# Side-chain swaps in a minibinder against a DUF3090 domain-containing protein

The target, a DUF3090 domain-containing protein: MSEMFDHPDDFLPGAVGDPGARVFYLQARDGHRITTLRCEKEQVLALAQFLMRLVGDEGAIEPLGELIEPVIEGFTVGNLLVSAEDADGSVLVVAEELVPESDDAPASGEPRELQVRMTAATARGFAQRAGRLLAGSRPICELCGRPMDPHGHACPRLN

The starting binder, 64 residues long: MSSPKFRIKISYDKEKKKKNGENGGISIELIPLNATPEELEKALNLFKPYFSEKQIEEYRRKVQ

This is the structural model for those sequences.
């Protein structure tokens, strides 16, 4: 089953819980329609990094709302797919349901997916929120994706 | 609305995270959908730090 948000009112990462035990989410909202997906911190960071690479760090940044609580969880994100649409510079994000390899997987149908199409400004807003969300941990190197020491690290891909 | 030239796939593997540390569970792929060799090089240049030299050569072969 596939769900599509075409330029929703919000698309943002969020987290709920105590430090060290936070659960991370992606949330899309268009009016009364809200879809919230469970994901990992690493997925939020990777998505933010690739969105910023696709749209560039110069340009408008869309102000975001807040994560809508209480969280009504949809599926857990397995894969994220990111692409740019050439005609207007919009970005498409596809979140695919994590399909467990467990022996007792439910007899469900096809894996679910969420598609979100957004402006470059929204993508920058997503990346900005992701950075703030994780400000309480070591920053992630934008080039290699590894945590940085406060003194920096020697990134083999940056010089 | 046009078709994308390529797609970035971000995969997460919990078992790989346990072995490789906090950020080691993330894998990145470039999927060249309708990219010309010129468009592929543009995309590779944009995302080069995220791909190994071996991956880049594989992508080049797929478009040739």
């Amino acid at each position: 089953m596939s769900e599509m948000f075409d330029h929703p009112d919000d698309f943002l990462p969020g987290a709920v819980g105590d430090p060290g035990a936070r659960v991370f989410y992606l949330q899309a909202r268009d009016g009364h329609r809200i879809t919230t997906l469970r994901c990992e911190k690493e997925q939020v960071l990777a998505l933010a990094q690739f969105l910023m690479r696709l749209v560039g760090d110069e340009g408008a940044i869309e102000p975001l709302g807040e994560l809508i609580e209480p969280v009504i969880e949809g599926f857990t994100v397995g894969n994220l797919l990111v692409s740019a649409e050439d005609a207007d510079g919009s970005v498409l994000v596809v979140a695919e349901e994590l399909v467990p390899e467990s022996d007792d997987a439910p007899a469900s149908g096809e894996p679910r997916e969420l598609q979100v199409r957004m402006t470059a400004a929204t993508a920058r807003g997503f990346a900005q929120r992701a950075g703030r969300l994780l400000a309480g941990s070591r920053p992630i190197c934008e080039l290699c994706g590894r945590p940085m020491d406060p003194h920096g690290h020697a990134c083999p891909r940056l010089n | 609305m046009s078709s994308p030239k390529f797609r970035i796939k971000i995969s997460y593997d919990k078992e790989k995270k346990k072995k490789n540390g906090e950020n080691g569970g993330i894998s990145i792929e470039l999927i060249p959908l309708n990219a010309t060799p010129e468009e592929l090089e543009k995309a590779l240049n944009l995302f080069k730090p995220y791909f190994s030299e071996k991956q880049i050569e594989e992508y080049r072969r797929k478009v040739q």

The site combines a target strand, G78 to E85, with a helical face carrying E42, A46, F50, R53 and L54. The binder's first strand pairs with the target strand through backbone hydrogen bonds, while its second strand and second helix rest against the helical face.

Every structure and outcome here is computed, not measured. Each mutant is made from and compared with the reference, the best design so far. Residues belong to the binder unless assigned to the target.

## P4→A and I26→L

With P4→A and I26→L, the mutant outperforms the starting design in silico and becomes the reference. In the N-terminal loop, P4 lay against target S83; A4 instead makes a backbone hydrogen bond to target E85, and S3 gains bonds to target E85 and D86. Removing proline frees a backbone NH and may let the loop settle. On the second strand, L26 keeps target E42 but loses target Q43 and A46. Neither swap can be credited alone.

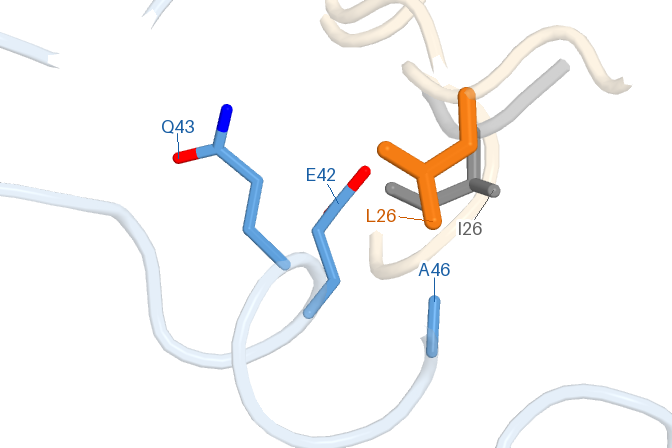
I26→L near target E42, Q43 and A46, with the old side chain gray, the new one orange and target residues blue. In every panel, a dashed line is a polar contact in that particular model; the text counts only contacts that most of the models share.

## A4→M and I10→V

Combining A4→M with I10→V underperforms in silico. M4 trades its backbone bond for packing against target S83 to E85 and L92, and S3 loses its bonds to target D86 and A87. On the first strand, the shorter V10 no longer packs against target A46 and L80, which may leave a gap.

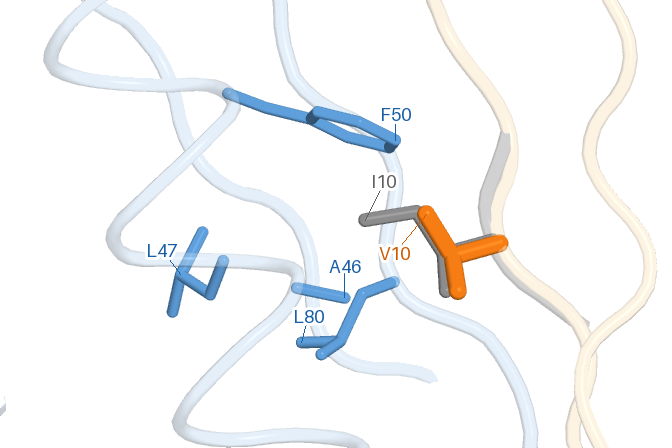
I10→V among target A46, L47, F50 and L80.

## A4→N and I10→V

Pairing A4→N with I10→V also underperforms the reference. N4 hydrogen-bonds to target S83 rather than E85, S3 lets go of target E85 and D86, and V10 sheds the same packing. The shared valine is a suspect, but both mutants also disturb the loop.

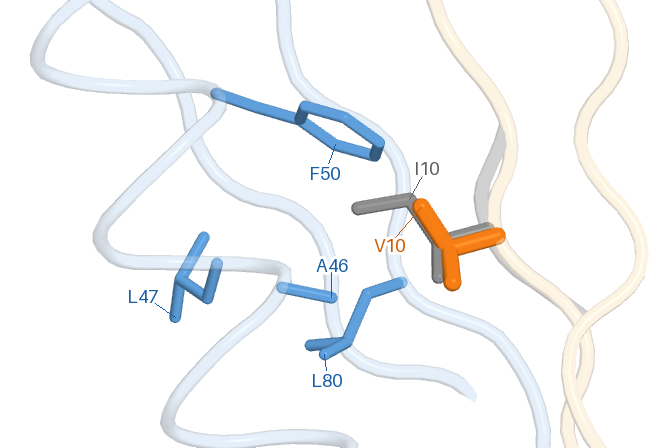
I10→V in this mutant, with target A46, L47, F50 and L80.

## K14→P and P49→E

The K14→P and P49→E mutant outperforms in silico, so both swaps join the reference. In the first helix, K14 had no stable partner, whereas P14 rests on target L98, and K17 adds a salt bridge to target E40. In the second helix, P49 only grazed target R53; the negatively charged E49 forms a salt bridge with it. Either region could supply the gain.

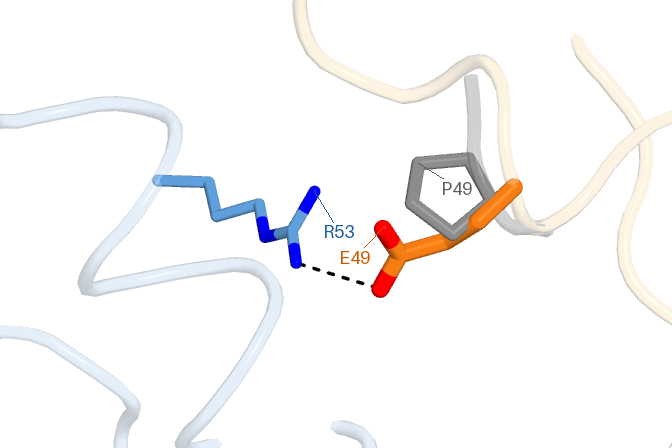
P49→E beside target R53.

## S3→A and E49→A

Together, S3→A and E49→A underperform. Without the serine hydroxyl, position 3 loses its hydrogen bonds to target E85, D86 and A87, and the A4 backbone bond goes too. A49 cannot bridge to target R53. These polar contacts seem useful, though their contributions cannot be separated.

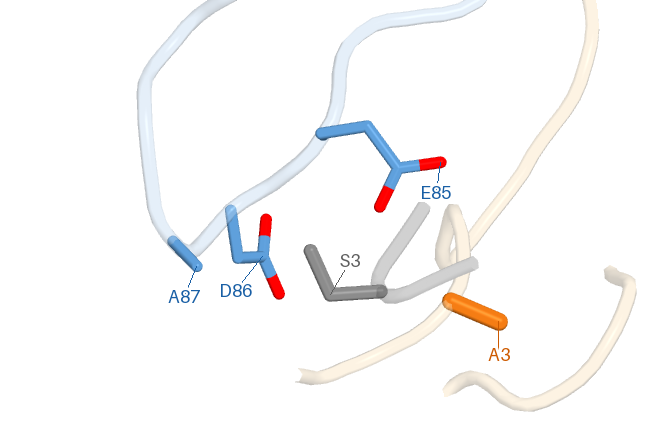
S3→A beside target E85, D86 and A87.

## I8→L and S11→T

Swapping I8→L and S11→T roughly matches the reference in silico, and neither swap is kept. Both preserve the first strand's chemistry: L8 still meets target F50 and pairs with target V82, while T11 still hydrogen-bonds to target N79. The K17 bridge to target E42 disappears without evident net cost.

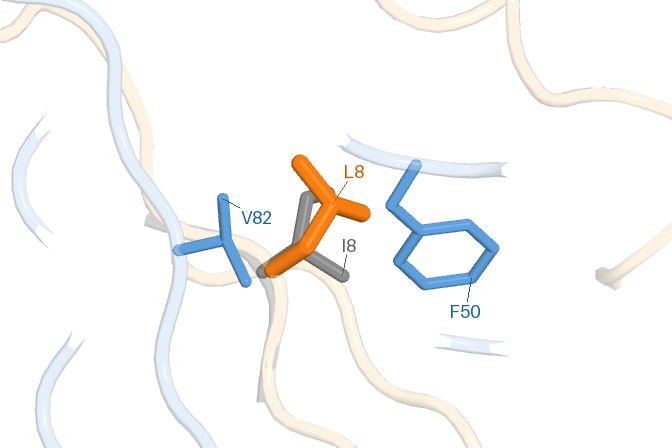
I8→L with target F50 and V82.

## P14→I and F47→M

The mutant carrying P14→I and F47→M underperforms. I14 leaves target L98, and K17 loses target E40. In the second helix, the F47 ring spanned target F50, R53 and L54, while M47 keeps only the first of these. A flexible chain probably covers this patch less well than a broad ring.

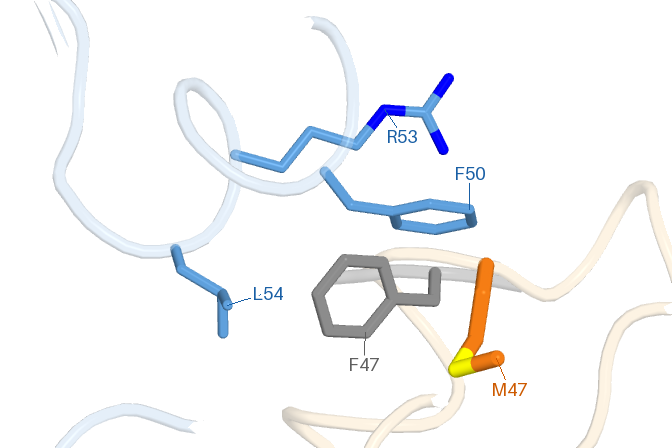
F47→M facing target F50, R53 and L54.

## L26→S and L46→W

With L26→S and L46→W, the design underperforms by a wide margin. S26 replaces packing against target E42 with hydrogen bonds, and W46 keeps its backbone bond to target R53 while adding packing there. Even a like-charge approach between E39 and target D86 disappears. The contacts do not explain this result.

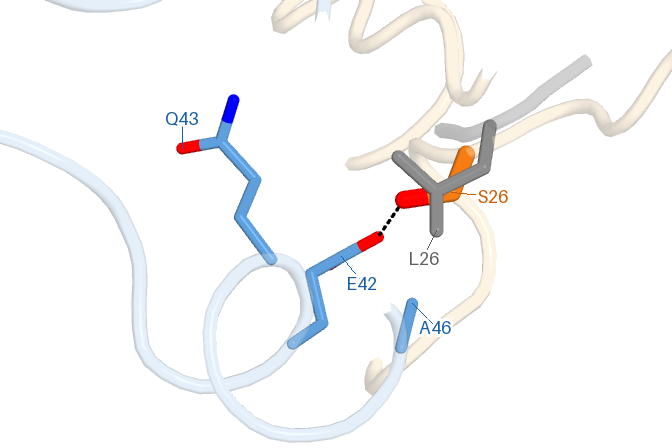
L26→S near target E42, Q43 and A46.

## I8→P and F47→V

Introducing I8→P and F47→V underperforms severely in silico. The binder cannot be placed reliably, so its new contacts are unknown. Proline lacks the NH used in strand pairing and plausibly disrupts the link to target V82, while valine offers much less surface than the F47 ring.

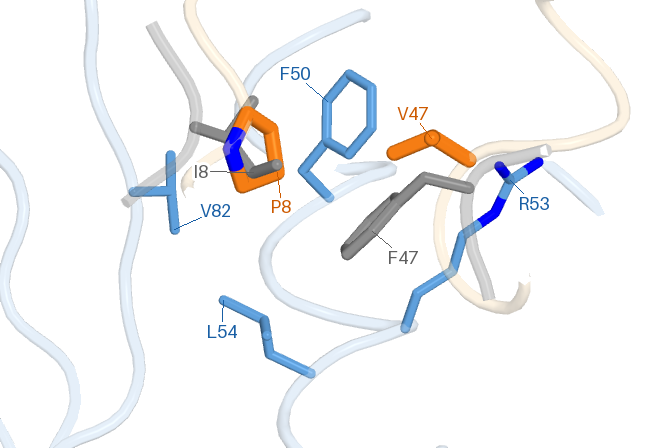
I8→P and F47→V with target F50, R53, L54 and V82.

## S2→H and F6→N

The pair S2→H and F6→N underperforms the reference. H2 loses serine's hydrogen bond to target E85, and S3 loses much of its network. At the start of the first strand, F6 lay against target L54; the polar N6, presumably a poor partner for leucine, only brushes target V82 and S83.

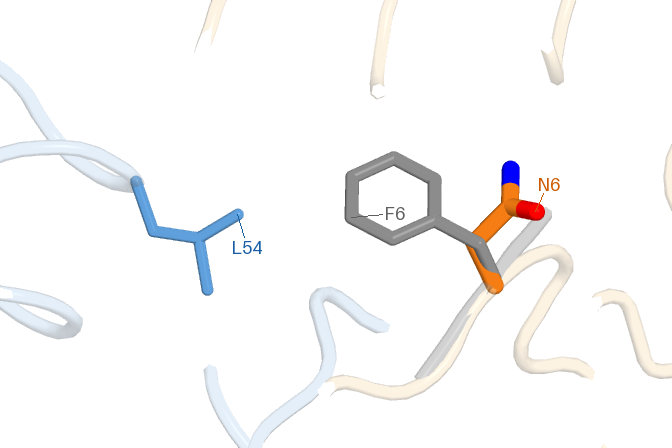
F6→N near target L54.

## Y12→N and I28→M

In silico, Y12→N with I28→M underperforms. Y12 packed against target E40, E42 and Q43 and paired with the backbone of target G78; N12 has only glancing contacts. Since M28 touches target F50 just as I28 did, the missing tyrosine is the likelier cause.

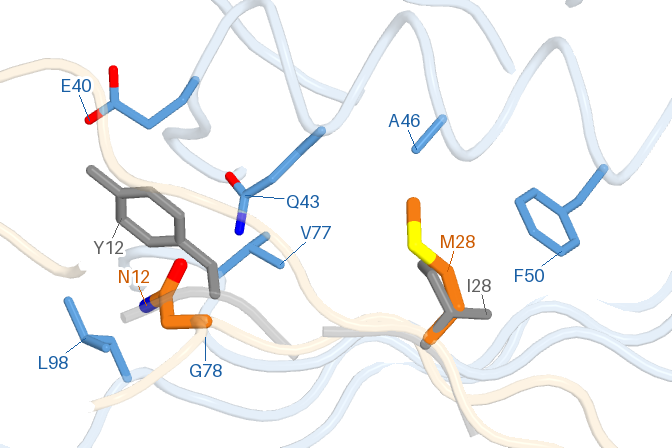
Y12→N and I28→M with target residues including E40, Q43, F50 and G78.

## E22→D and F47→I

Making E22→D and F47→I yields a mutant that underperforms. Loop residue E22 only skimmed target K41, so the shorter D22 has little to lose. I47 retains target F50 but not R53 or L54, and Y12 slips off target E42. Losing the ring at 47 again looks costly.

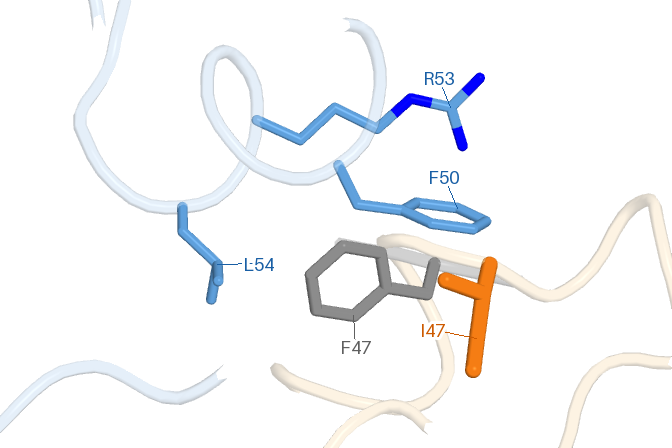
F47→I facing target F50, R53 and L54.

## I10→L and F47→L

The double swap I10→L and F47→L underperforms as well. L10 preserves the contacts of I10, whereas L47 reaches only target F50, and K17 loses target E42. Hydrophobicity alone appears insufficient at position 47.

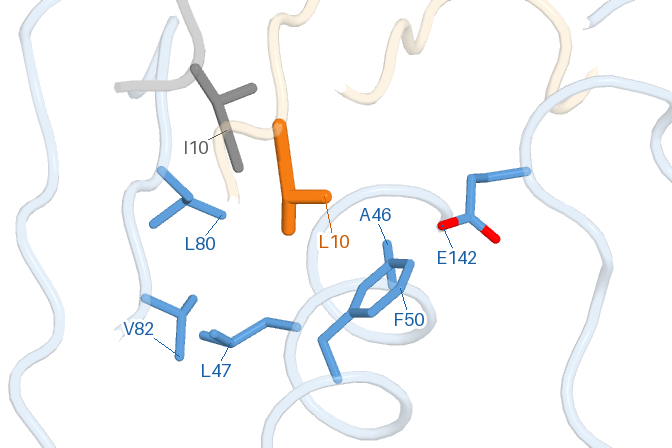
I10→L among target residues including A46, F50 and L80.

## F6→R and E22→R

With F6→R and E22→R, the mutant underperforms heavily, and no trustworthy arrangement of the complex emerges. One possible reason is that R6 puts a charge where a ring met the nonpolar target L54. R22 might also repel target K41.

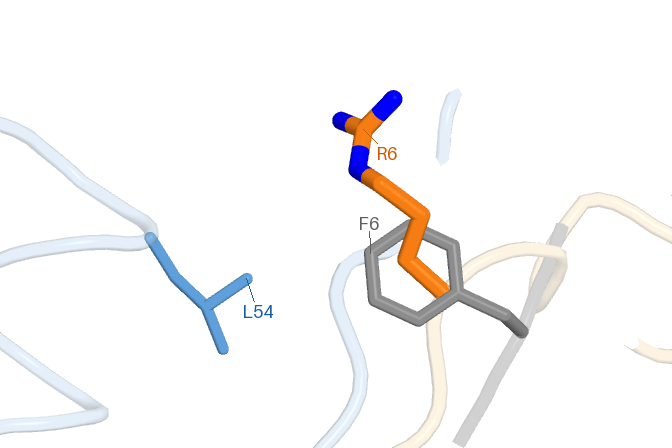
F6→R near target L54.

## A4→Q and L26→E

A4→Q plus L26→E greatly underperforms in silico. Q4 packs against target S83 and E85 and hydrogen-bonds to the latter, but S3 loses target A87 and Y12 loses target E42. E26 still touches target E42, placing acid beside acid. As the serine mutant also fares badly, position 26 may need a nonpolar side chain, though neither swap is isolated.

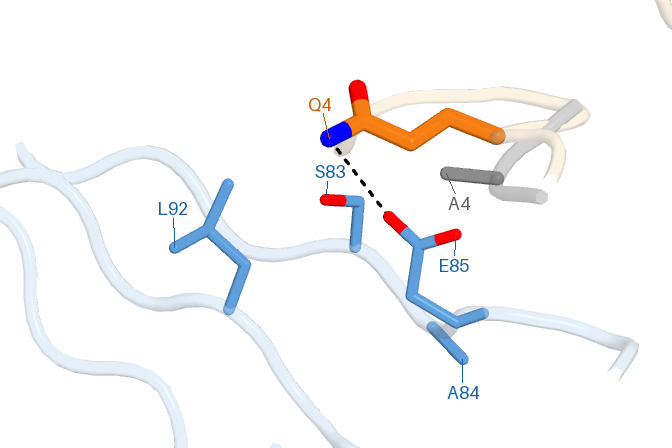
A4→Q beside target S83, A84, E85 and L92.

## I8→M and F47→H

The I8→M and F47→H combination underperforms by a large amount. M8 keeps the contacts of I8. H47 touches target F50 and hydrogen-bonds to target R53, but both it and F6 lose target L54, and A4 loses its backbone bond. A smaller, polar ring may suit this greasy patch poorly.

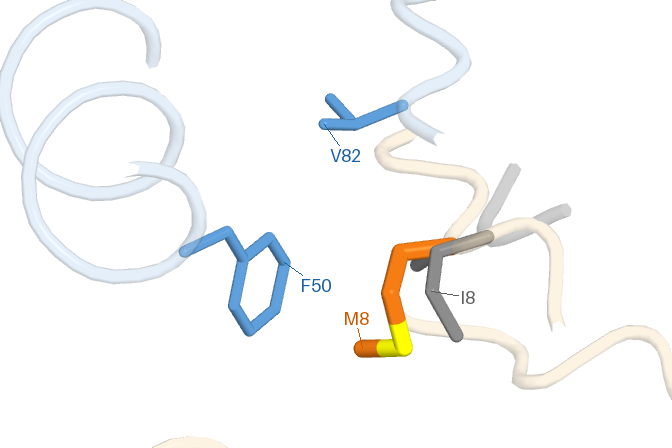
I8→M with target F50 and V82.

## S2→R and Y12→A

Changing S2→R and Y12→A underperforms the reference. Despite its opposite charge, R2 does not hold target E85 as serine did. A12 keeps the backbone bond to target G78 but loses all the ring's packing, and K17 loses target E42. Strand pairing alone seems not to replace tyrosine.

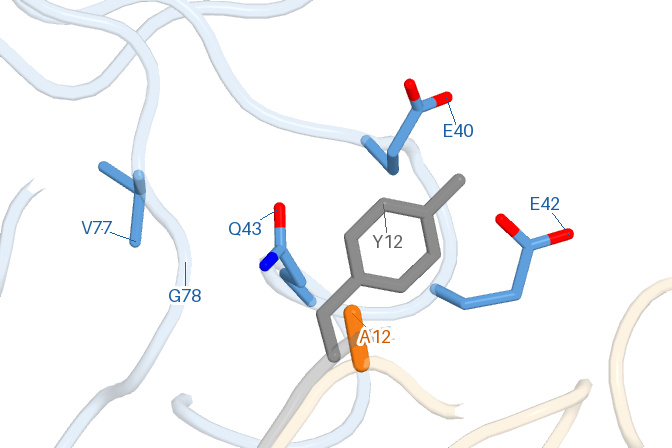
Y12→A with target E40, E42, Q43, V77 and G78.

## What this target wants from a binder

The best design carries P4→A, K14→P, I26→L and P49→E. It far outperforms the start in silico, and its interface is predicted with confidence.

Its sequence: MSSAKFRIKISYDPEKKKKNGENGGLSIELIPLNATPEELEKALNLFKEYFSEKQIEEYRRKVQ

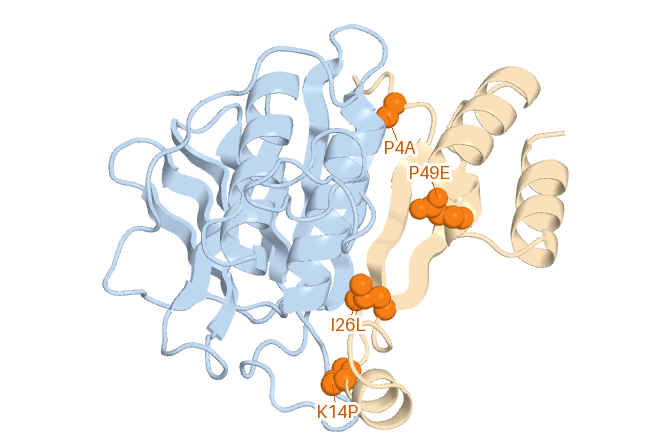
The final complex, with the target pale blue, the binder pale orange and side chains that differ from the start as orange spheres.

Because swaps come in pairs, preferences at single positions are inferences. The predictions favor a strand whose positions 8, 10 and 12 pair with target V82, L80 and G78, with isoleucine or leucine at 8, isoleucine at 10 and tyrosine at 12. Against the target helix, they favor phenylalanine at 6 and 47, covering target F50, R53 and L54, and leucine at 26.

Around this core, they favor the small S2, S3 and A4 for hydrogen bonding to target E85 through A87, proline at 14 against target L98, and glutamate at 49 opposite target R53. They disfavor proline within the paired strand, larger residues at 2 and 4, polar or charged residues at 6 and 26, and every tested replacement for Y12 or F47.